Designing a small helical binder for a Sphingopyxis toxin

The surface to be covered on this Sphingopyxis toxin runs from a few strands and a neighbouring loop to a short helix near the end of the chain. It mixes hydrophobic side chains with acidic and basic ones.

The toxin's sequence: MAVRPEAEADIEDVADYTIEQWGAEQARHYVSDLRKAIEGLATNGLRHREEADVFPGLRRARSGHHLIFYLIDDERVDVLRLLHERRDAMRHLKG

The starting binder, 94 residues long: MSEREEARRALEELLEALREARRRVSGGPVSREQRRRDRRRAERLVRSGDFPEIASHLVAFAQMARQIGSERLFNATSGFYEALVEAREARRRQ

The two are predicted to dock like this:
Amino acid sequence: MAVRPEAEADIEDVADYTIEQWGAEQARHYVSDLRKAIEGLATNGLRHREEADVFPGLRRARSGHHLIFYLIDDERVDVLRLLHERRDAMRHLKG
Amino acid sequence: MSEREEARRALEELLEALREARRRVSGGPVSREQRRRDRRRAERLVRSGDFPEIASHLVAFAQMARQIGSERLFNATSGFYEALVEAREARRRQ
Repeated sequence: MAVRPEAEADIEDVADYTIEQWGAEQARHYVSDLRKAIEGLATNGLRHREEADVFPGLRRARSGHHLIFYLIDDERVDVLRLLHERRDAMRHLKG
Repeated sequence: MSEREEARRALEELLEALREARRRVSGGPVSREQRRRDRRRAERLVRSGDFPEIASHLVAFAQMARQIGSERLFNATSGFYEALVEAREARRRQ
């Protein structure tokens, strides 16, 4: 299991946003659930939705309002990004 | 047409589709500076040859395409990735 730097940065952004919106306690629970879902991909990574139309081997899993995008190949999981399911596409492009 | 030329064409289409997507979201023209930043970023990813990194950035474009309903951006993103894979494979055969 590997978590890409881009995905780690996404997790930090989610934490910052949820702290600002709902406070530290809610953010802690939300981020904890995200990390549990990521860790769970080591055992359930083949059970989530395929996104082969984007890239071969790409899949997505949901945690709350976020989608976890990852590649899975021969039991290896590479977590690429965490992206909000519906919110501001421009936020993901600002860089 | 060589795989390198196809990758270059796919890069140009991605950048144009991205420009249209940004215009749709912002409601106004995309600055020359933003267009240059997008090109520099895309060119760096191509030069790096780091496919997990490339995929990480392109997934964000694909998600944006879904959120705004842009088939052009979605197809440009998937097509660019495919072109880079083909260029890599062609180089391996030489």

All structures and changes in binding here come from computation, not experiment. The binder has four helices, and the third lies along the toxin. Every substitution is in the binder, and each mutant is compared with the reference, the best design up to that point.

What happens with lysine in place of Leu18 and glutamate in place of Asp50? The mutant ranks far lower, and no reliable complex emerges. Leu18, in the first helix, only grazes the toxin's Leu93, as the loop residue Asp50 does the toxin's Arg4, so these contacts explain little.

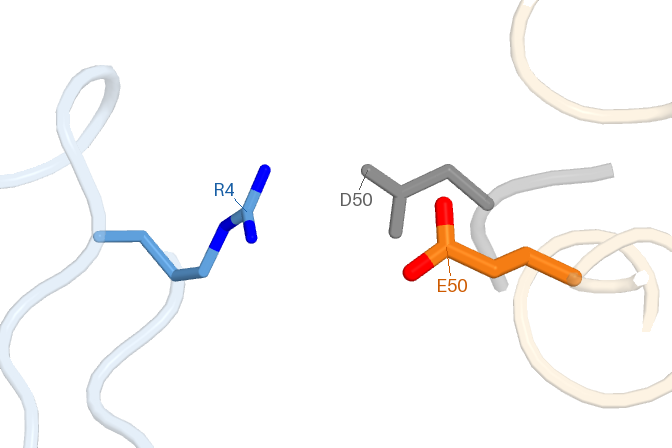
Glutamate in place of Asp50 near the toxin's Arg4, overlaid on the earlier pose, with the old side chain gray, the new one orange and the toxin's residues blue. Each close-up shows one of several predicted models, with close polar atoms joined by dashes; the text counts only contacts that most of the models share.

How does the binder fare with methionine in place of Arg22, proline in place of His57, phenylalanine in place of Leu58 and tryptophan in place of Gln63? Predicted affinity decreases sharply, and the binding mode is uncertain. Arg22 and Gln63 hydrogen-bond to the toxin's backbone at Leu93 and His84. Those bonds may be missed, and proline could distort the third helix.

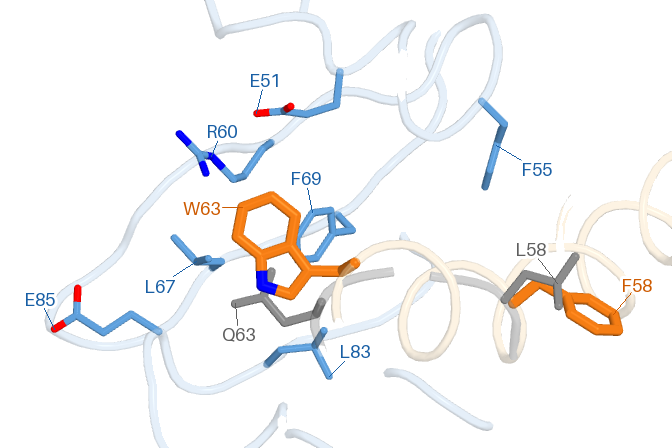
Tryptophan at 63 and phenylalanine at 58, with the toxin's Phe55, Phe69 and Leu83.

What about phenylalanine in place of Arg66 and histidine in place of Ser78? The modelled interaction gets weaker. Phenylalanine trades a salt bridge with the toxin's Glu51 for packing on its Val54. Histidine, in the fourth helix, keeps serine's backbone hydrogen bonds, but the binder's Ser56 and Gln63 lose theirs, which may contribute.

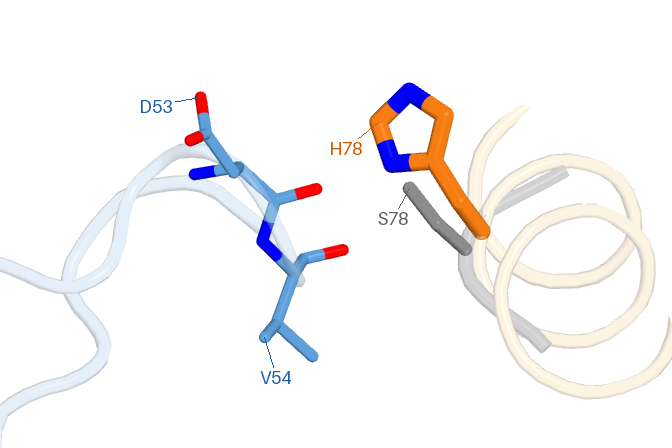
Histidine at 78 beside the toxin's Asp53 and Val54.

What does valine in place of Met64 do? Predicted affinity increases, and this mutant becomes the reference. Valine keeps methionine's contacts with the toxin's Ala89 and Leu93 and adds its His92. A compact hydrophobic side chain seems to let the third helix settle against the toxin's short helix.

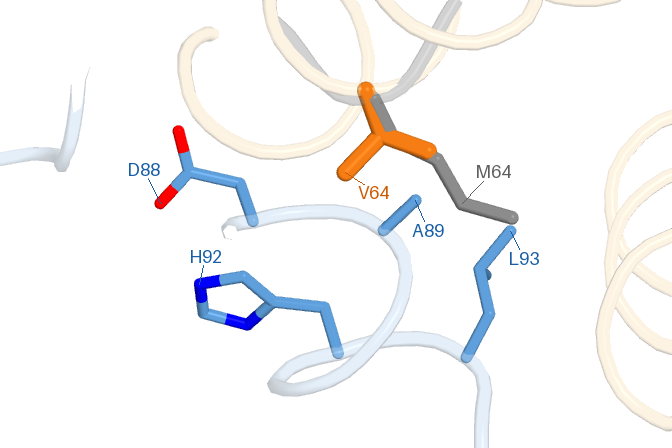
Valine at 64 with the toxin's Ala89, His92 and Leu93.

How do glutamines in place of Asp50 and His57 compare? The predicted effect is strongly negative, with no dependable placement of the binder. In the reference, Asp50 now forms a salt bridge with the toxin's Arg4, and His57 rests on its Glu6. Neutral glutamine cannot make that bridge, a plausible part of the cost.

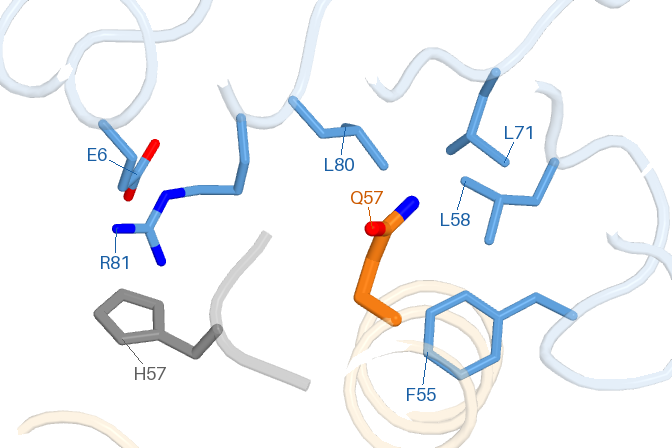
Glutamine at 57, overlaid on the earlier pose, near the toxin's Glu6 and Arg81.

What follows from phenylalanine in place of Ser56 and tyrosine in place of Val64? The mutant ranks much lower. Tyrosine extends to the toxin's Asp88, but phenylalanine gives up serine's contact with the toxin's Leu80, and the binder's Asp50 loses its salt bridge. Two large rings may prop the third helix out of position.

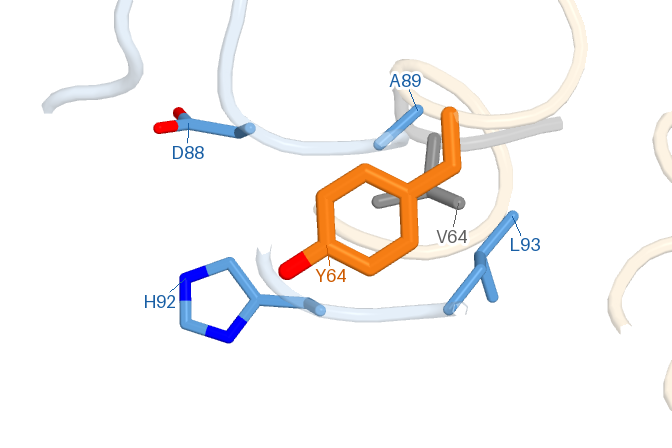
Tyrosine at 64 with the toxin's Asp88, Ala89, His92 and Leu93.

And isoleucine in place of Leu18, glycine in place of Ala21, phenylalanine in place of Leu58 and alanine in place of Val59? The modelled interaction gets far weaker, leaving no trustworthy pose. Val59 nestles against the toxin's Leu58, Phe69 and Arg81. Alanine would fill less of that space, and glycine may loosen the first helix.

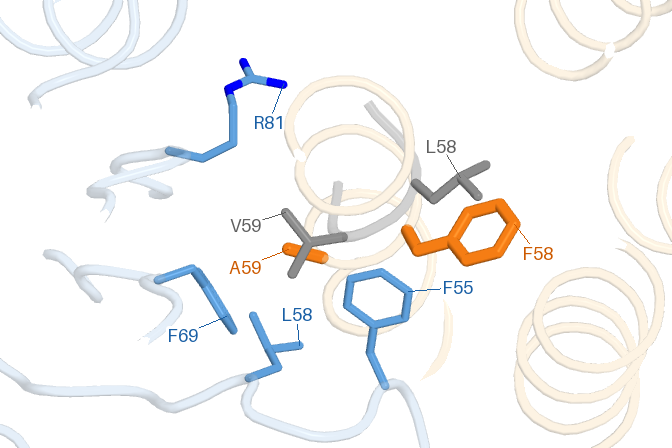
Alanine at 59 and phenylalanine at 58, with the toxin's Phe55, Leu58, Phe69 and Arg81.

What comes of arginine in place of Ala21, lysine in place of Arg22, glycine in place of Ala55 and leucine in place of Tyr81? Predicted affinity decreases greatly, and the complex cannot be modelled with confidence. The binder's Ala55 and Tyr81 both cover the toxin's Phe55, so shrinking them could expose that ring, though four substitutions prevent singling out a cause.

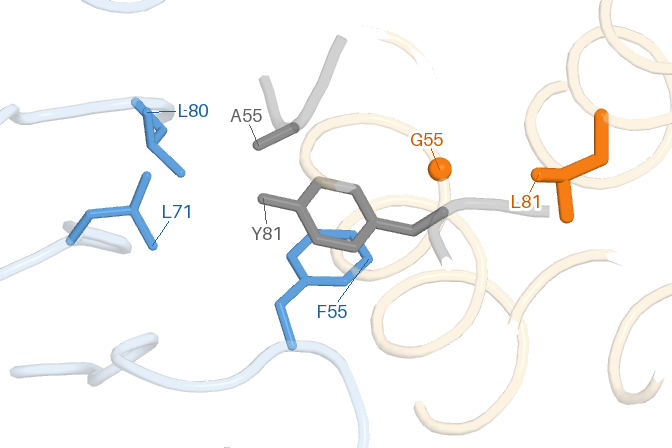
Glycine at 55 and leucine at 81, overlaid on the earlier pose, around the toxin's Phe55 and Leu80.

How does leucine in place of Val59 perform? It ranks far lower. Leucine keeps valine's partners and also reaches the toxin's Phe55 and Leu80. However, the binder's Ala62 leaves the toxin's Val54, and Gln67 loses its hydrogen bond to the toxin's His84 backbone. The longer side chain probably nudges the helix, so touching more need not mean fitting better.

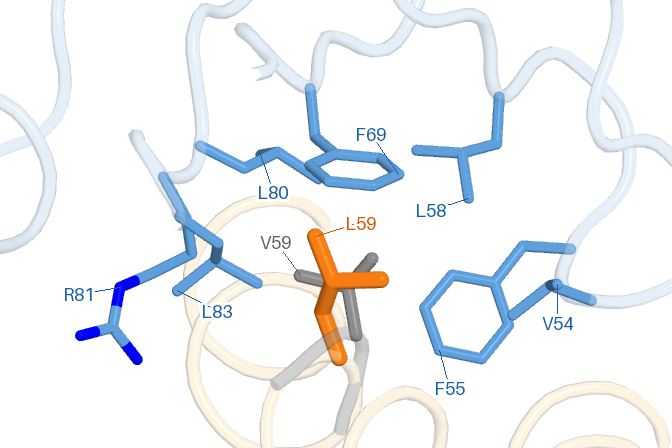
Leucine at 59 among the toxin's Phe55, Leu58, Phe69, Leu80 and Arg81.

What if the binder has asparagine in place of Ser56 and leucine in place of Arg66? The predicted effect is large and negative. Asparagine hydrogen-bonds to the toxin's Leu80 backbone, but serine's link to its Arg81 disappears. Leucine abandons salt bridges with the toxin's Glu51 and Asp53 and hardly touches anything in return. The binder's Asp50 also loses its salt bridge.

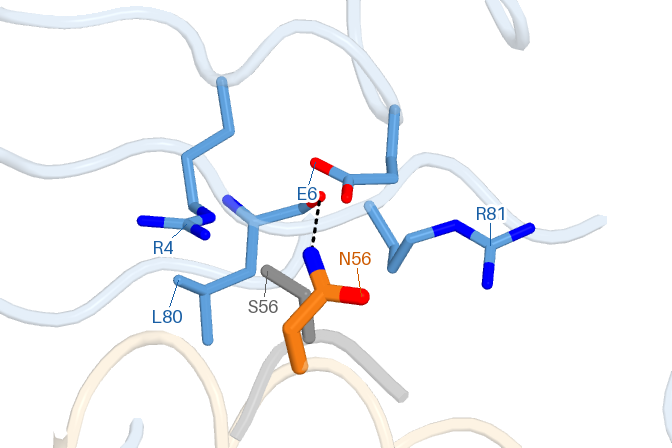
Asparagine at 56 with the toxin's Glu6, Leu80 and Arg81.

Where do phenylalanine in place of Ala21 and serine in place of Gln34 lead? To a much weaker modelled interaction. The ring gains packing on the toxin's Met90 and Leu93, while serine, in the second helix, drops a faint contact with its Gly95. The binder's Gln67 loses its bond to the toxin's His84, perhaps because the added bulk shifts the binder.

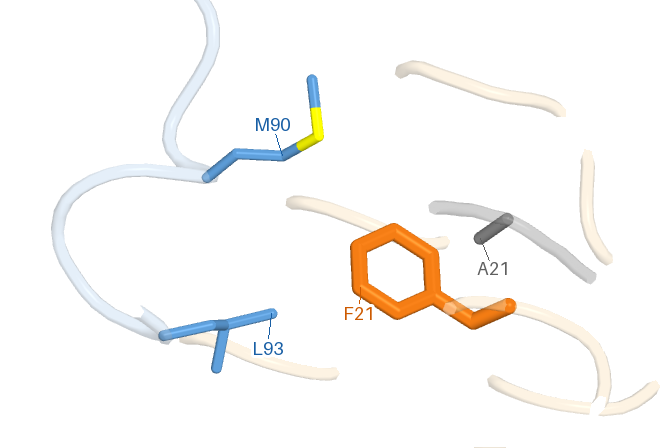
Phenylalanine at 21 beside the toxin's Met90 and Leu93.

What is the effect of histidine in place of Gln67? Predicted affinity decreases steeply. Glutamine hydrogen-bonds to the toxin's backbone at His84 and Glu85, whereas histidine merely leans on its Arg86 and Ala89. The flexible amide apparently reaches this loop's backbone in a way the ring cannot.

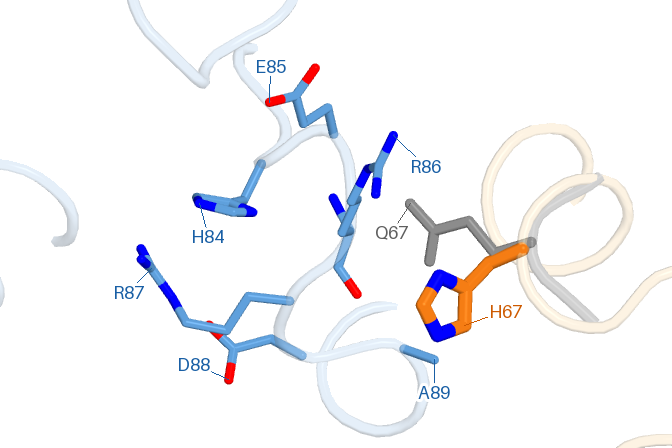
Histidine at 67 beside the toxin's residues His84 to Ala89.

What do leucine in place of Pro52 and valine in place of Ala60 bring? The modelled interaction gets stronger, and both enter the reference. At the start of the third helix, leucine keeps contact with the toxin's Arg4 and adds its Asp78. Valine sits against the toxin's Arg81, Leu83 and His92, which alanine only brushes. Either or both may help by filling spare room.

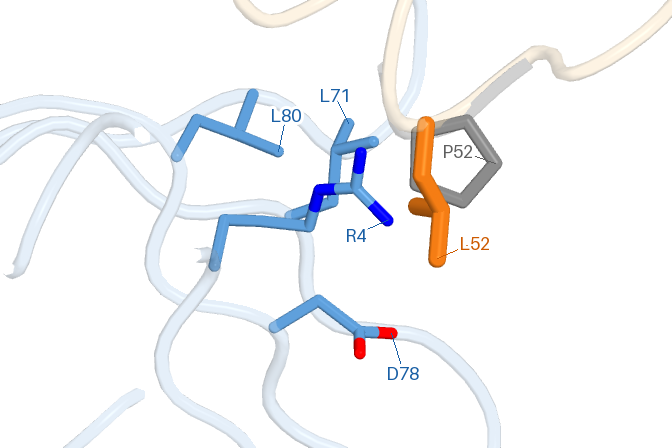
Leucine at 52 with the toxin's Arg4 and Asp78.

How about lysine in place of Leu18, methionine in place of Leu52, glutamine in place of His57 and phenylalanine in place of Gln63? This mutant ranks far lower and sits differently on the toxin. Methionine spreads onto the toxin's Leu71 and Arg76. Phenylalanine still meets the toxin's Phe69 and Leu83 but cannot hydrogen-bond to its His84 backbone, possibly releasing an anchor.

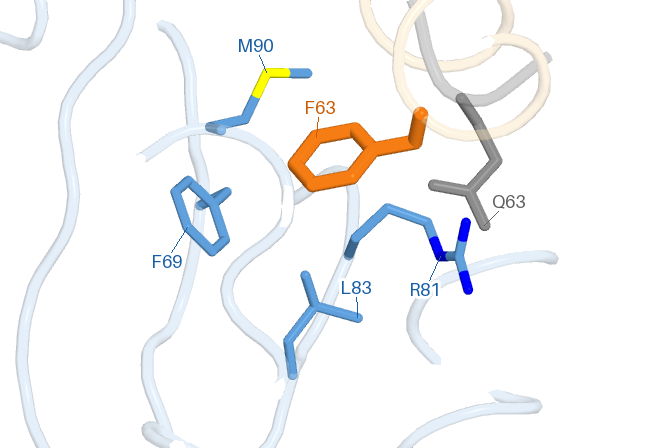
Phenylalanine at 63 with the toxin's Phe69, Arg81 and Leu83, the old binder overlaid on the new pose.

What results from lysine in place of Val25, tryptophan in place of Arg66, lysine in place of Phe74 and isoleucine in place of Thr77? The predicted effect is positive, and all four join the reference. Lys25 and Lys74 form salt bridges with the toxin's Asp88 and Asp53, respectively. Tryptophan gives up arginine's salt bridges but avoids its repulsion from the toxin's Arg60, lying across that residue and the toxin's Glu51, Val54 and Phe69. Isoleucine makes only light contact. Since phenylalanine and leucine at 66 appear in lower-ranked mutants, removing the charge may not be enough, and no substitution here can be credited alone.

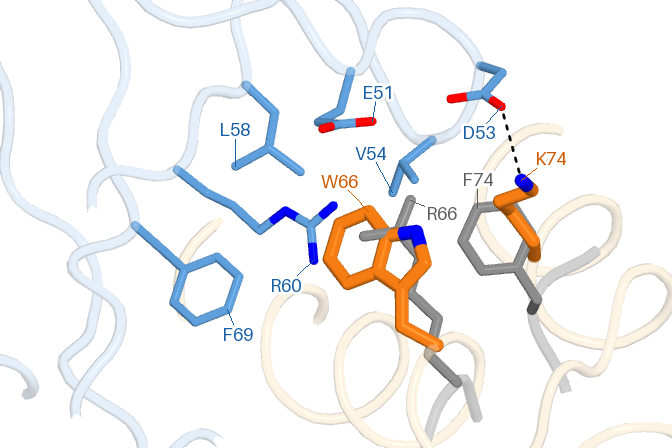
Tryptophan at 66 and lysine at 74, with the toxin's Glu51, Asp53, Val54, Arg60 and Phe69.

And tyrosine in place of Asp50 with asparagine in place of Ser56? Predicted affinity decreases by a wide margin. Asparagine gains hydrogen bonds to the toxin's Leu80 and Arg81, but tyrosine forfeits the salt bridge with its Arg4 and finds no lasting partner. The binder's Lys25 loses its bridge too, and the new bonds seem not to compensate.

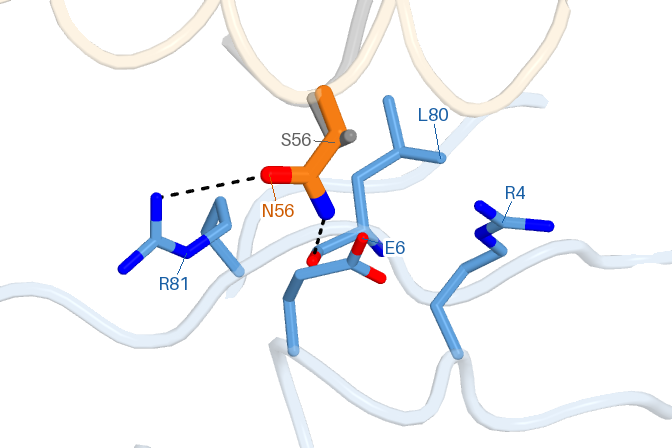
Asparagine at 56 with the toxin's Arg4, Glu6, Leu80 and Arg81.

The best design carries Lys25, Leu52, Val60, Val64, Trp66, Lys74 and Ile77. It ranks far higher than the start, with a confidently predicted interface.

Its sequence: MSEREEARRALEELLEALREARRRKSGGPVSREQRRRDRRRAERLVRSGDFLEIASHLVVFAQVAWQIGSERLKNAISGFYEALVEAREARRRQ

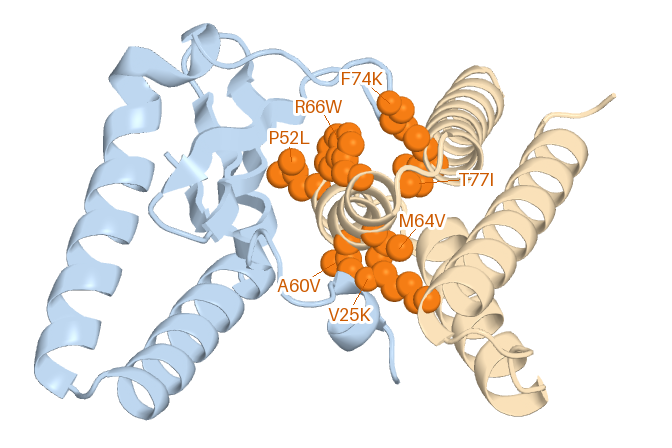
The final complex, with the toxin pale blue, the binder pale orange and the side chains that differ from the start as orange spheres.

For this toxin, the predictions favor a snug third helix: valines at binder positions 59, 60 and 64 against the toxin's Phe69, Leu80 and short helix, leucine at 52 by its Arg4, and Ala55 and Tyr81 over its Phe55. They favor glutamines at 63 and 67 and arginine at 22 for hydrogen bonds to the toxin's backbone. At the edges, they favor Asp50, Lys25 and Lys74 opposite the toxin's Arg4, Asp88 and Asp53, along with a broad tryptophan at 66, though the evidence for these comes from combined substitutions. The clearest things to avoid are leucine at 59 and histidine at 67. More tentatively, the predictions disfavor enlarging Ser56, replacing Asp50, and putting rings at 21, 63 or 64.